Side-chain substitutions in a minibinder against phosphopantetheine adenylyltransferase

A phenylalanine on a helix, next to the edge of a beta strand, marks this site on bacterial phosphopantetheine adenylyltransferase, an enzyme of coenzyme A synthesis. All structures and binding effects here are computed, and none is measured.

Target: MKRALTPGTFDPITSGHLDVITRAAQLVDEVVVAVAASPKKQPLFSLEERADLVCQATKHLSNVRVVPFDDLLVDFAEKMGATVVIKGLRAITDFEYEFQMTALNYQLNQALETLFIMSPPQYMYLSSSIVREIASLGGDVAQFVPECVNEALLKKFSA

Starting binder, 65 residues: ENFRFENYFVIRVPITLVFVPIEPGKTPKSLAPEQKEDLRQILDKLQKMGLLTKEEVDEYKRQIQ

Predicted structure:
Amino acid sequence: MKRALTPGTFDPITSGHLDVITRAAQLVDEVVVAVAASPKKQPLFSLEERADLVCQATKHLSNVRVVPFDDLLVDFAEKMGATVVIKGLRAITDFEYEFQMTALNYQLNQALETLFIMSPPQYMYLSSSIVREIASLGGDVAQFVPECVNEALLKKFSA
Amino acid sequence: ENFRFENYFVIRVPITLVFVPIEPGKTPKSLAPEQKEDLRQILDKLQKMGLLTKEEVDEYKRQIQ
Repeated sequence: MKRALTPGTFDPITSGHLDVITRAAQLVDEVVVAVAASPKKQPLFSLEERADLVCQATKHLSNVRVVPFDDLLVDFAEKMGATVVIKGLRAITDFEYEFQMTALNYQLNQALETLFIMSPPQYMYLSSSIVREIASLGGDVAQFVPECVNEALLKKFSA
Repeated sequence: ENFRFENYFVIRVPITLVFVPIEPGKTPKSLAPEQKEDLRQILDKLQKMGLLTKEEVDEYKRQIQ
């Protein structure tokens, strides 16, 4: 059994995130989408909302489950029996930070691998923060997010 | 193992792998120009960080020409 984590805040999950999760589900036996509980900034969606949206967006994938976490990533990986972290890679500027985190995680647990999946061109510039910004200004984000996320954004900004 | 990496160009470095999706039946040469340029910059960064040798970078760059 090879189990991978795909960690993130997912505020909200985007089509770019879903692409990475879908590809990860093809590379390993099980994917745990690990939804970060820690608030550095006030998220648009609560932890419960973020986890539920990820669940809805990944319902069609039989080997994906969604688990919130508030631990150090390497400790959570051990708790989940995961030996691989799979992350998306969109822009060269993100790469330096991601490699630093990979090196630190490796020093903390040498049994934990990190794999990157490079985003296709249509998702290279896509982020949750850009989605939140466009939606907050009344823009249409349907092409950038799963349908359930589009509905949730419309509701969130209608109040 | 071949099944797991089918349709990916894979860059191997210590402690990680970078998977670049490729259309079925294609080679890395079919990647979009902006993807190739991003990969060249990533490869140069990896060399500067000591994670790839010049020879390894040159070989990966040849594969995406």

Each candidate is compared with the template, the best design so far, beginning with this binder. Substituted residues belong to the binder, and the residues they touch belong to the target.

1. Problem: Does isoleucine in place of Phe19, a second-strand residue touching target Leu27, Leu115 and Ile117, undermine the template's predicted binding? Solution: No, it builds on it greatly and becomes the template. Ile19 gives up Leu27 but keeps the other contacts and the backbone hydrogen bonds to Phe116 and Met118. Binder Leu17 gains a backbone bond to Thr114, so the smaller, strand-favoring side chain may let the strands pair more closely.

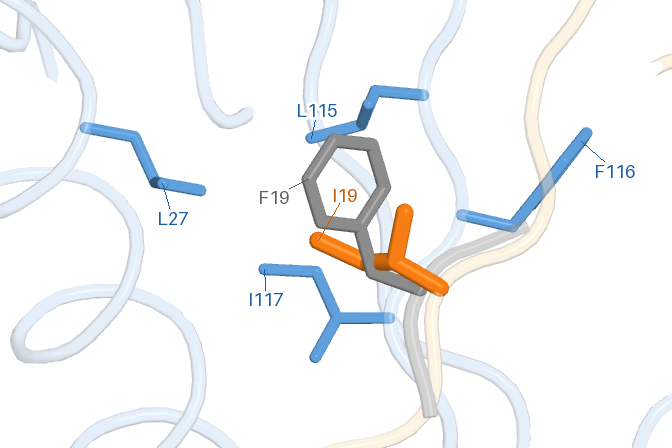
Isoleucine (orange) in place of Phe19 (gray), with target Leu27, Leu115, Phe116 and Ile117 (blue). Dashes in these pictures mark polar contacts in a single prediction; some don't hold up in repeat predictions, and the text doesn't count them.

2. Problem: Can you tell me what glutamine in place of Glu1, a loop residue grazing target Glu113, does to predicted affinity? Solution: Leaves it about unchanged, and the template stays. Gln1 hydrogen-bonds to Lys2 and Glu113, but such bonds may be worth little at a chain end.

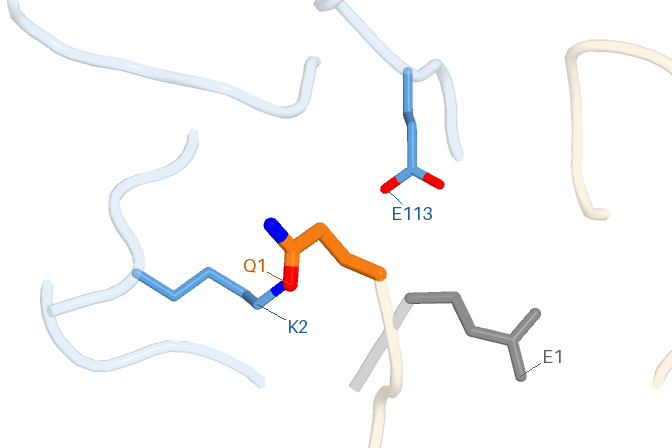
Glutamine in place of Glu1, with target Lys2 and Glu113.

3. Problem: Please excuse the basic question, but what does aspartate in place of Tyr8, a first-strand residue brushing target Arg23 and Leu27, do to predicted affinity? Solution: Reduces it sharply. Asp8 finds no lasting partner, and binder Phe5, Ile15 and Leu17 lose contacts. Tyrosine may support the binder's own sheet, where aspartate is a poor fit.

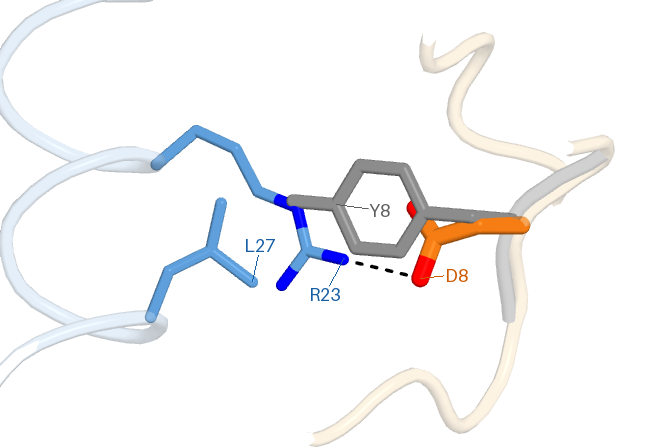
Aspartate in place of Tyr8, with target Arg23 and Leu27.

4. Problem: Does glutamine in place of the same lightly engaged Tyr8 undermine the template's predicted binding? Solution: Yes, severely. Gln8 makes no stable target contact, and binder Phe5 and Ile15 again lose contacts. Since a neutral replacement also suffers, the missing ring is a likelier cause than charge.

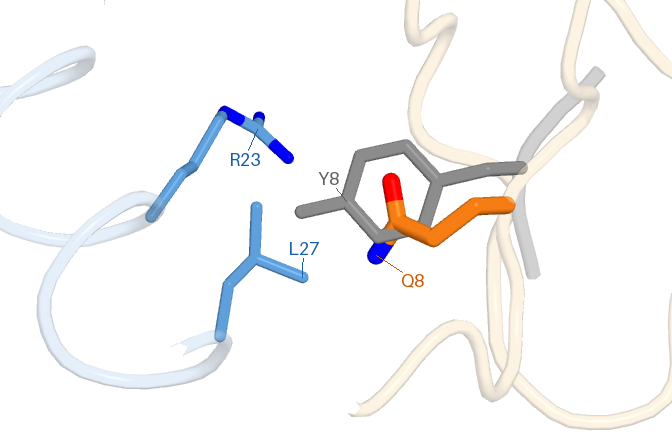
Glutamine in place of Tyr8, with target Arg23 and Leu27.

5. Problem: Can you tell me what leucine in place of Asp38, a helix residue against target Met118 and Met124, does to predicted affinity? Solution: Raises it, and this candidate becomes the template. Leu38 keeps those neighbors and adds Arg90, Ala91 and Ile92, while binder Lys45 forms a salt bridge with Glu96. Leucine probably suits this largely nonpolar patch better than a carboxylate, which is costly to strip of water.

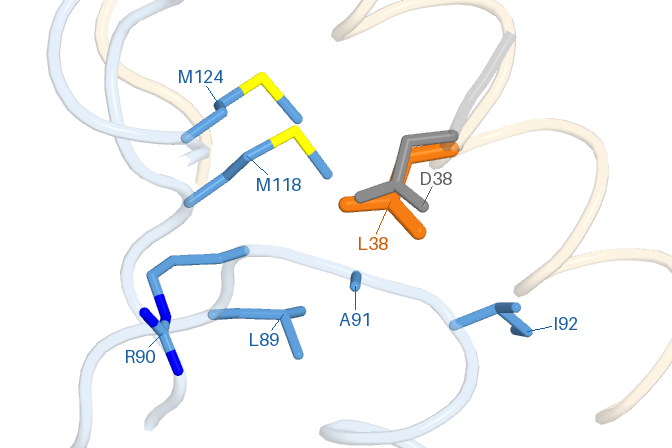
Leucine in place of Asp38, with target Arg90, Ala91, Ile92, Met118 and Met124.

6. Problem: What does glutamine in place of Glu1, whose backbone now hydrogen-bonds to target Glu113, do to predicted affinity? Solution: Leaves it essentially alone, so Glu1 stays. Gln1 also bonds to Glu113, apparently an even trade.

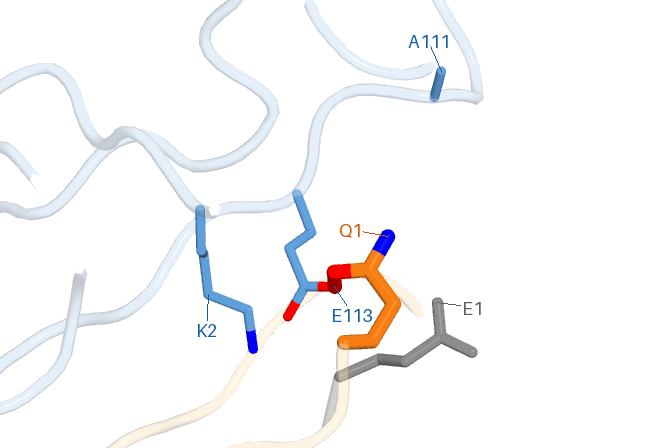
Glutamine in place of Glu1, with target Lys2, Ala111 and Glu113.

7. Problem: Does leucine in place of Ile19, which rests against target Leu115 and Ile117, undermine the template's predicted binding? Solution: No, it keeps pace, though Ile19 stays. Leu19 loses Leu115 but retains Ile117 and the backbone pairing, which may matter more than exact side-chain shape.

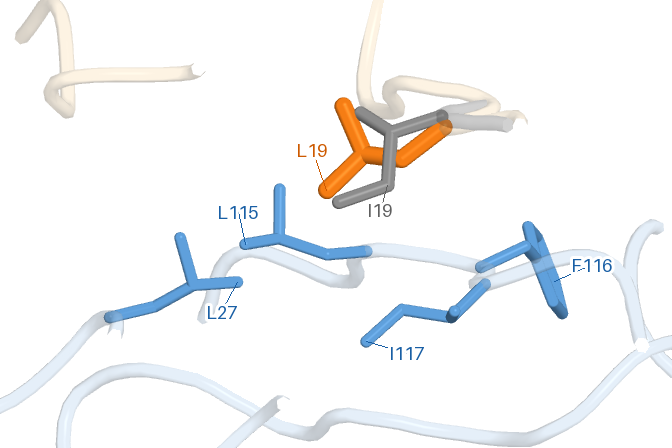
Leucine in place of Ile19, with target Leu115, Phe116 and Ile117.

8. Problem: Can you tell me what arginine in place of Glu1, tryptophan in place of Val20 and threonine in place of Ala32 do to predicted affinity? The originals meet target Glu113, Met118 and Pro121, respectively. Solution: They lower it. Trp20 still reaches only Met118 from the second strand, the loop residues Arg1 and Thr32 merely skim their partners, and binder Ile15 and Thr16 lose Phe99. Added bulk may shift the strand, but no single substitution can be blamed.

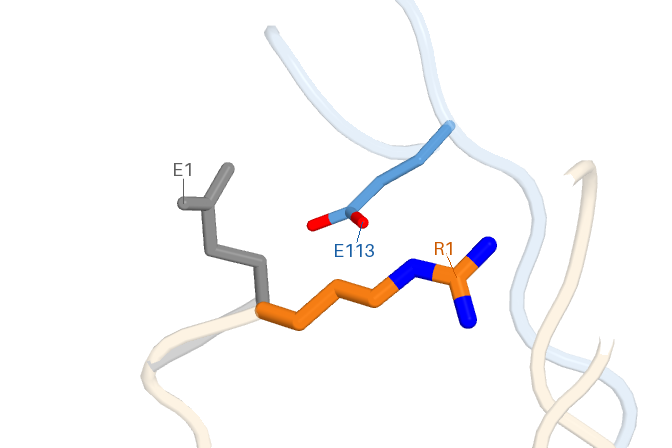
Arginine in place of Glu1, with target Glu113.

9. Problem: What do asparagine in place of Phe3, isoleucine in place of Phe5 and tryptophan in place of Gln35 do to predicted affinity? The loop phenylalanines cover target Lys2, Leu27, Val84 and Leu115, while helical Gln35 meets Met118, Ser119 and Pro121. Solution: They reduce it greatly. Trp35 spreads over more surface, but Asn3 disengages and Ile5 only grazes Leu27. Lost nonpolar cover is a plausible cause, though the effects cannot be separated.

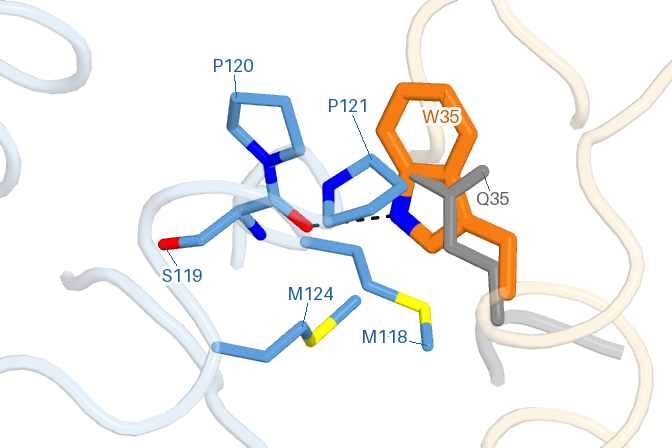
Tryptophan in place of Gln35, with target Met118, Pro120, Pro121 and Met124.

10. Problem: Does isoleucine in place of Phe3, which touches target Lys2, Val84 and Leu115, undermine the template's predicted binding? Solution: No, it keeps pace, without being adopted. Ile3 keeps Lys2 and moves to Leu27 and Val28, seemingly exchanging one nonpolar perch for another.

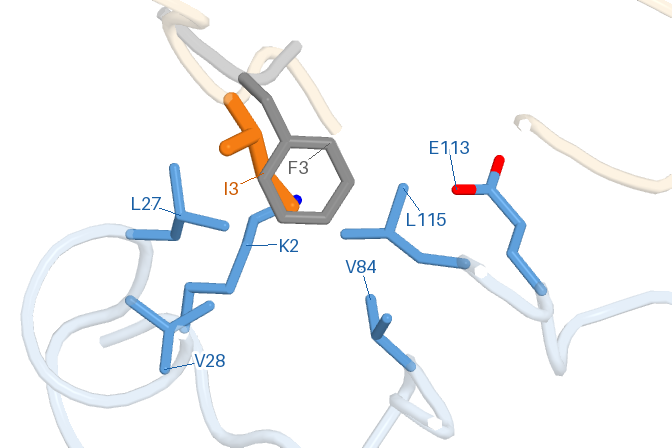
Isoleucine in place of Phe3, with target Lys2, Leu27, Val28, Val84 and Leu115.

11. Problem: Can you tell me what glutamine in place of Glu1, methionine in place of Gln35 and serine in place of Leu39 do to predicted affinity? Glu1 bonds to target Glu113, both helix residues touch Met118, and Gln35 also meets Ser119 and Pro121. Solution: They raise it, and all three enter the template. Met35 drops the Ser119 hydrogen bond but lies against Met118, Pro120, Pro121 and Met124. Gln1 bonds to Lys2 and Thr83, while Ser39 hardly reaches Met118. Methionine's nonpolar fit may help, but the gain belongs to the set.

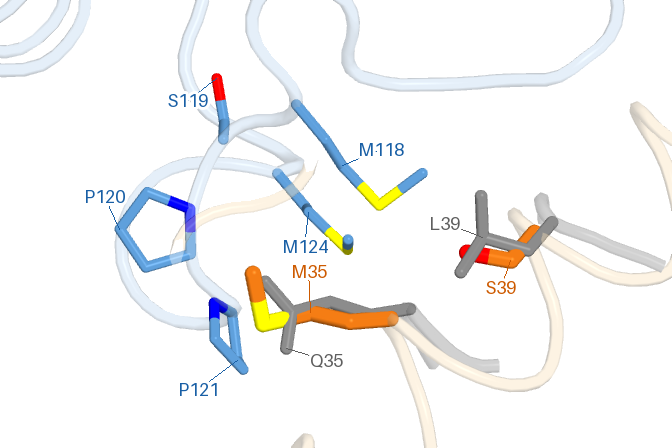
Methionine in place of Gln35 and serine in place of Leu39, with target Met118, Pro120, Pro121 and Met124.

12. Problem: Please excuse the basic question, but what does glycine in place of Ile15, a loop residue against target Phe99, Thr102, Ala103 and Tyr106, do to predicted affinity? Solution: Raises it, and Gly15 joins the template. The side-chain contacts vanish, but Gly15 bonds backbone to backbone with Thr114 as binder Thr16 releases its own bond there. Binder Val13 and Leu46 pick up Phe99. Glycine's flexibility probably lets the strand pairing extend into the loop.

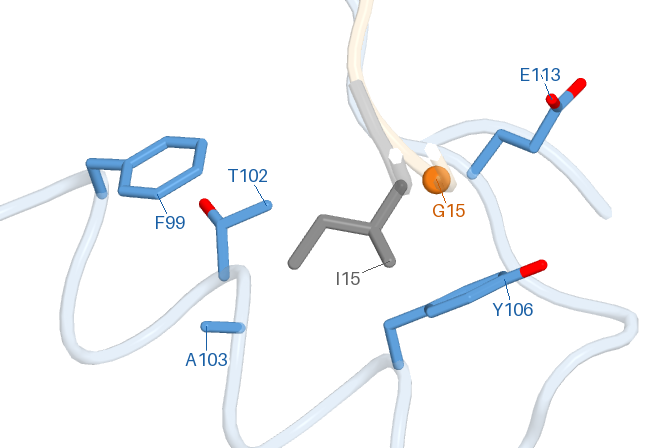
Glycine in place of Ile15, with target Phe99, Thr102, Ala103 and Tyr106.

13. Problem: Do leucine in place of Phe3, isoleucine in place of Val20 and glutamine in place of Met35 undermine the template's predicted binding? Phe3 touches target Lys2 and Val84, Val20 touches Met118, and Met35 covers the patch around Pro121. Solution: No, they keep pace, and the template stands. Leu3 trades Val84 for Val28, Ile20 keeps Met118, and Gln35 trades Pro120 for a Ser119 hydrogen bond. These exchanges may balance, which cautions against crediting Met35 alone earlier.

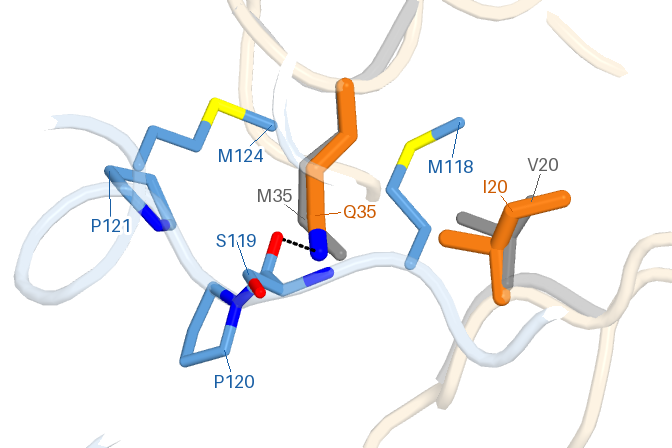
Glutamine in place of Met35 and isoleucine in place of Val20, with target Met118, Ser119 and Pro121.

14. Problem: Can you tell me what leucine in place of Ile19, still against target Leu115 and Ile117, does to this template's predicted affinity? Solution: Leaves it about unchanged, and Ile19 remains. Leu19 preserves those contacts and the backbone bonds, so the isomers appear interchangeable here.

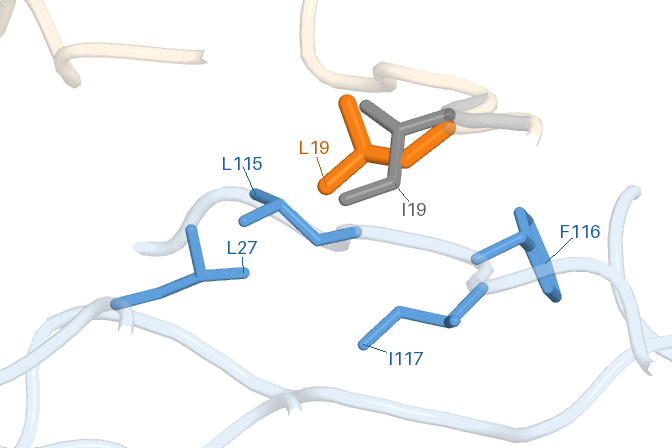
Leucine in place of Ile19, with target Leu115, Phe116 and Ile117.

15. Problem: What does histidine in place of Asn2, a loop residue whose backbone bonds to target Lys2, do to predicted affinity? Solution: Leaves it much the same, so Asn2 stays. His2 only brushes Lys2 and binder Gln1 loses its bonds to Thr83, again suggesting that polar contacts at this end contribute little.

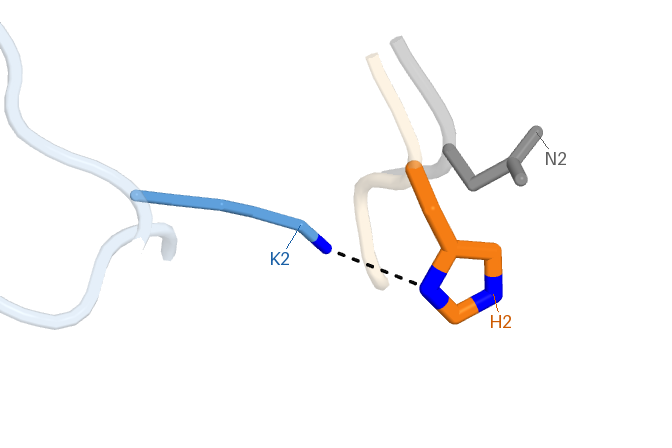
Histidine in place of Asn2, with target Lys2.

16. Problem: Does valine in place of Ile19, the neighbor of target Leu115 and Ile117, undermine the template's predicted binding? Solution: No, it keeps pace, but is not carried forward. Val19 holds the same partners and backbone bonds, so a smaller branched side chain seems sufficient.

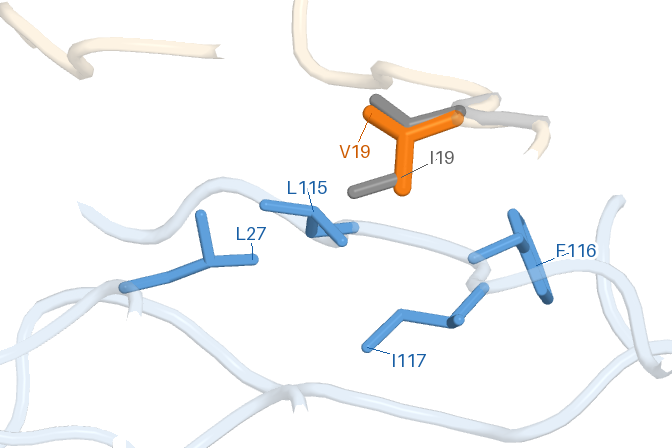
Valine in place of Ile19, with target Leu115, Phe116 and Ile117.

17. Problem: Can you tell me what glutamate in place of Ile19, phenylalanine in place of Leu38 and histidine in place of Leu51 do to predicted affinity? Ile19 touches target Leu115 and Ile117, Leu38 spans Arg90 to Ile92 and Met118, and the loop residue Leu51 meets Phe99. Solution: They lower it. Glu19 keeps its backbone bonds but loses Ile117, Phe38 adds Leu89, and His51 stays on Phe99. Polar groups against nonpolar surfaces are a likely cost, although no substitution is tested alone.

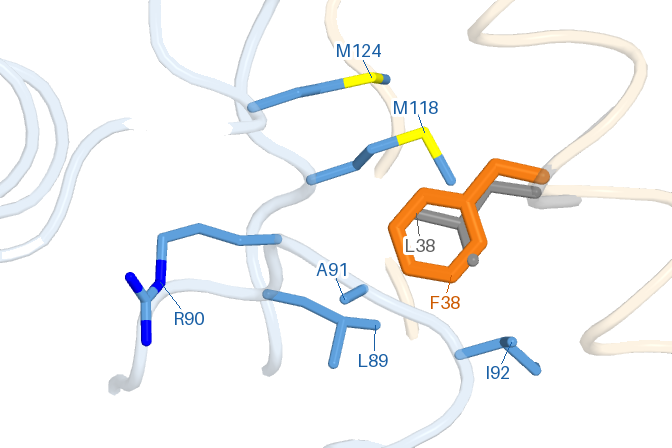
Phenylalanine in place of Leu38, with target Leu89, Arg90, Ala91, Ile92 and Met118.

18. Problem: What does histidine in place of Lys45, a helix residue salt-bridged to target Glu96, do to predicted affinity? Solution: Leaves it essentially alone, and Lys45 stays. His45 lies against Phe95 and Glu96 without the bridge, so either that bridge adds little or the ring contact compensates.

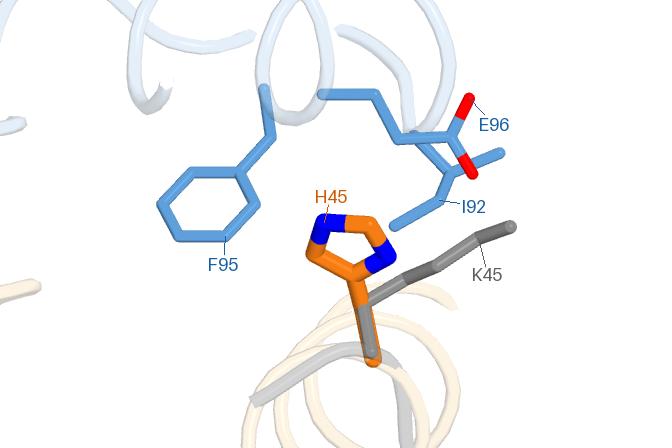
Histidine in place of Lys45, with target Ile92, Phe95 and Glu96.

The best design is candidate 12, predicted to bind far better than the start, with a confidently modelled interface. It carries Gln1, Gly15, Ile19, Met35, Leu38 and Ser39.

Final binder: QNFRFENYFVIRVPGTLVIVPIEPGKTPKSLAPEMKELSRQILDKLQKMGLLTKEEVDEYKRQIQ

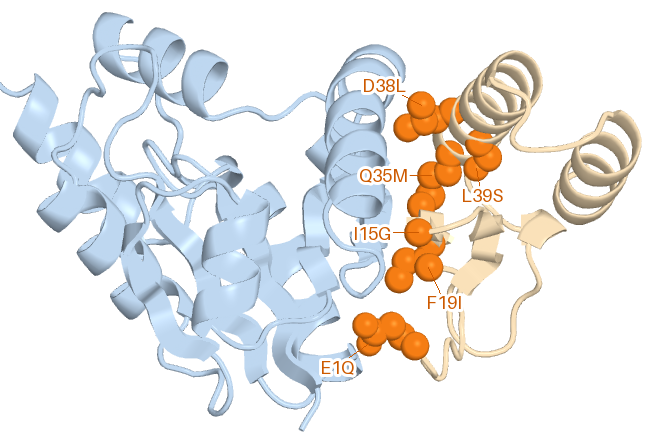
The final complex, with the target pale blue, the binder pale orange and side chains that differ from the start as orange spheres.

The predictions favor a binder whose backbone at positions 15, 17 and 19 pairs with target Thr114, Phe116 and Met118. Glycine is preferred to isoleucine at 15, and isoleucine, leucine or valine to phenylalanine at 19. On the binder's helix, they favor leucine over aspartate at 38, facing target Ile92 and Met118, while methionine and glutamine both appear workable at 35. Nonpolar binder residues at 13, 42, 46, 49 and 51 cover target Phe95 and Phe99 in the model.

They also favor keeping binder Tyr8, despite its sparse target contact, and, less certainly, nonpolar side chains at 3 and 5. Binder positions 1, 2 and 45 tolerate the single substitutions tried. The clearest things to avoid are aspartate or glutamine at 8. Tryptophan at 20, charge at 19 and a polar ring at 51 are suspect too, though the evidence comes only from combined substitutions.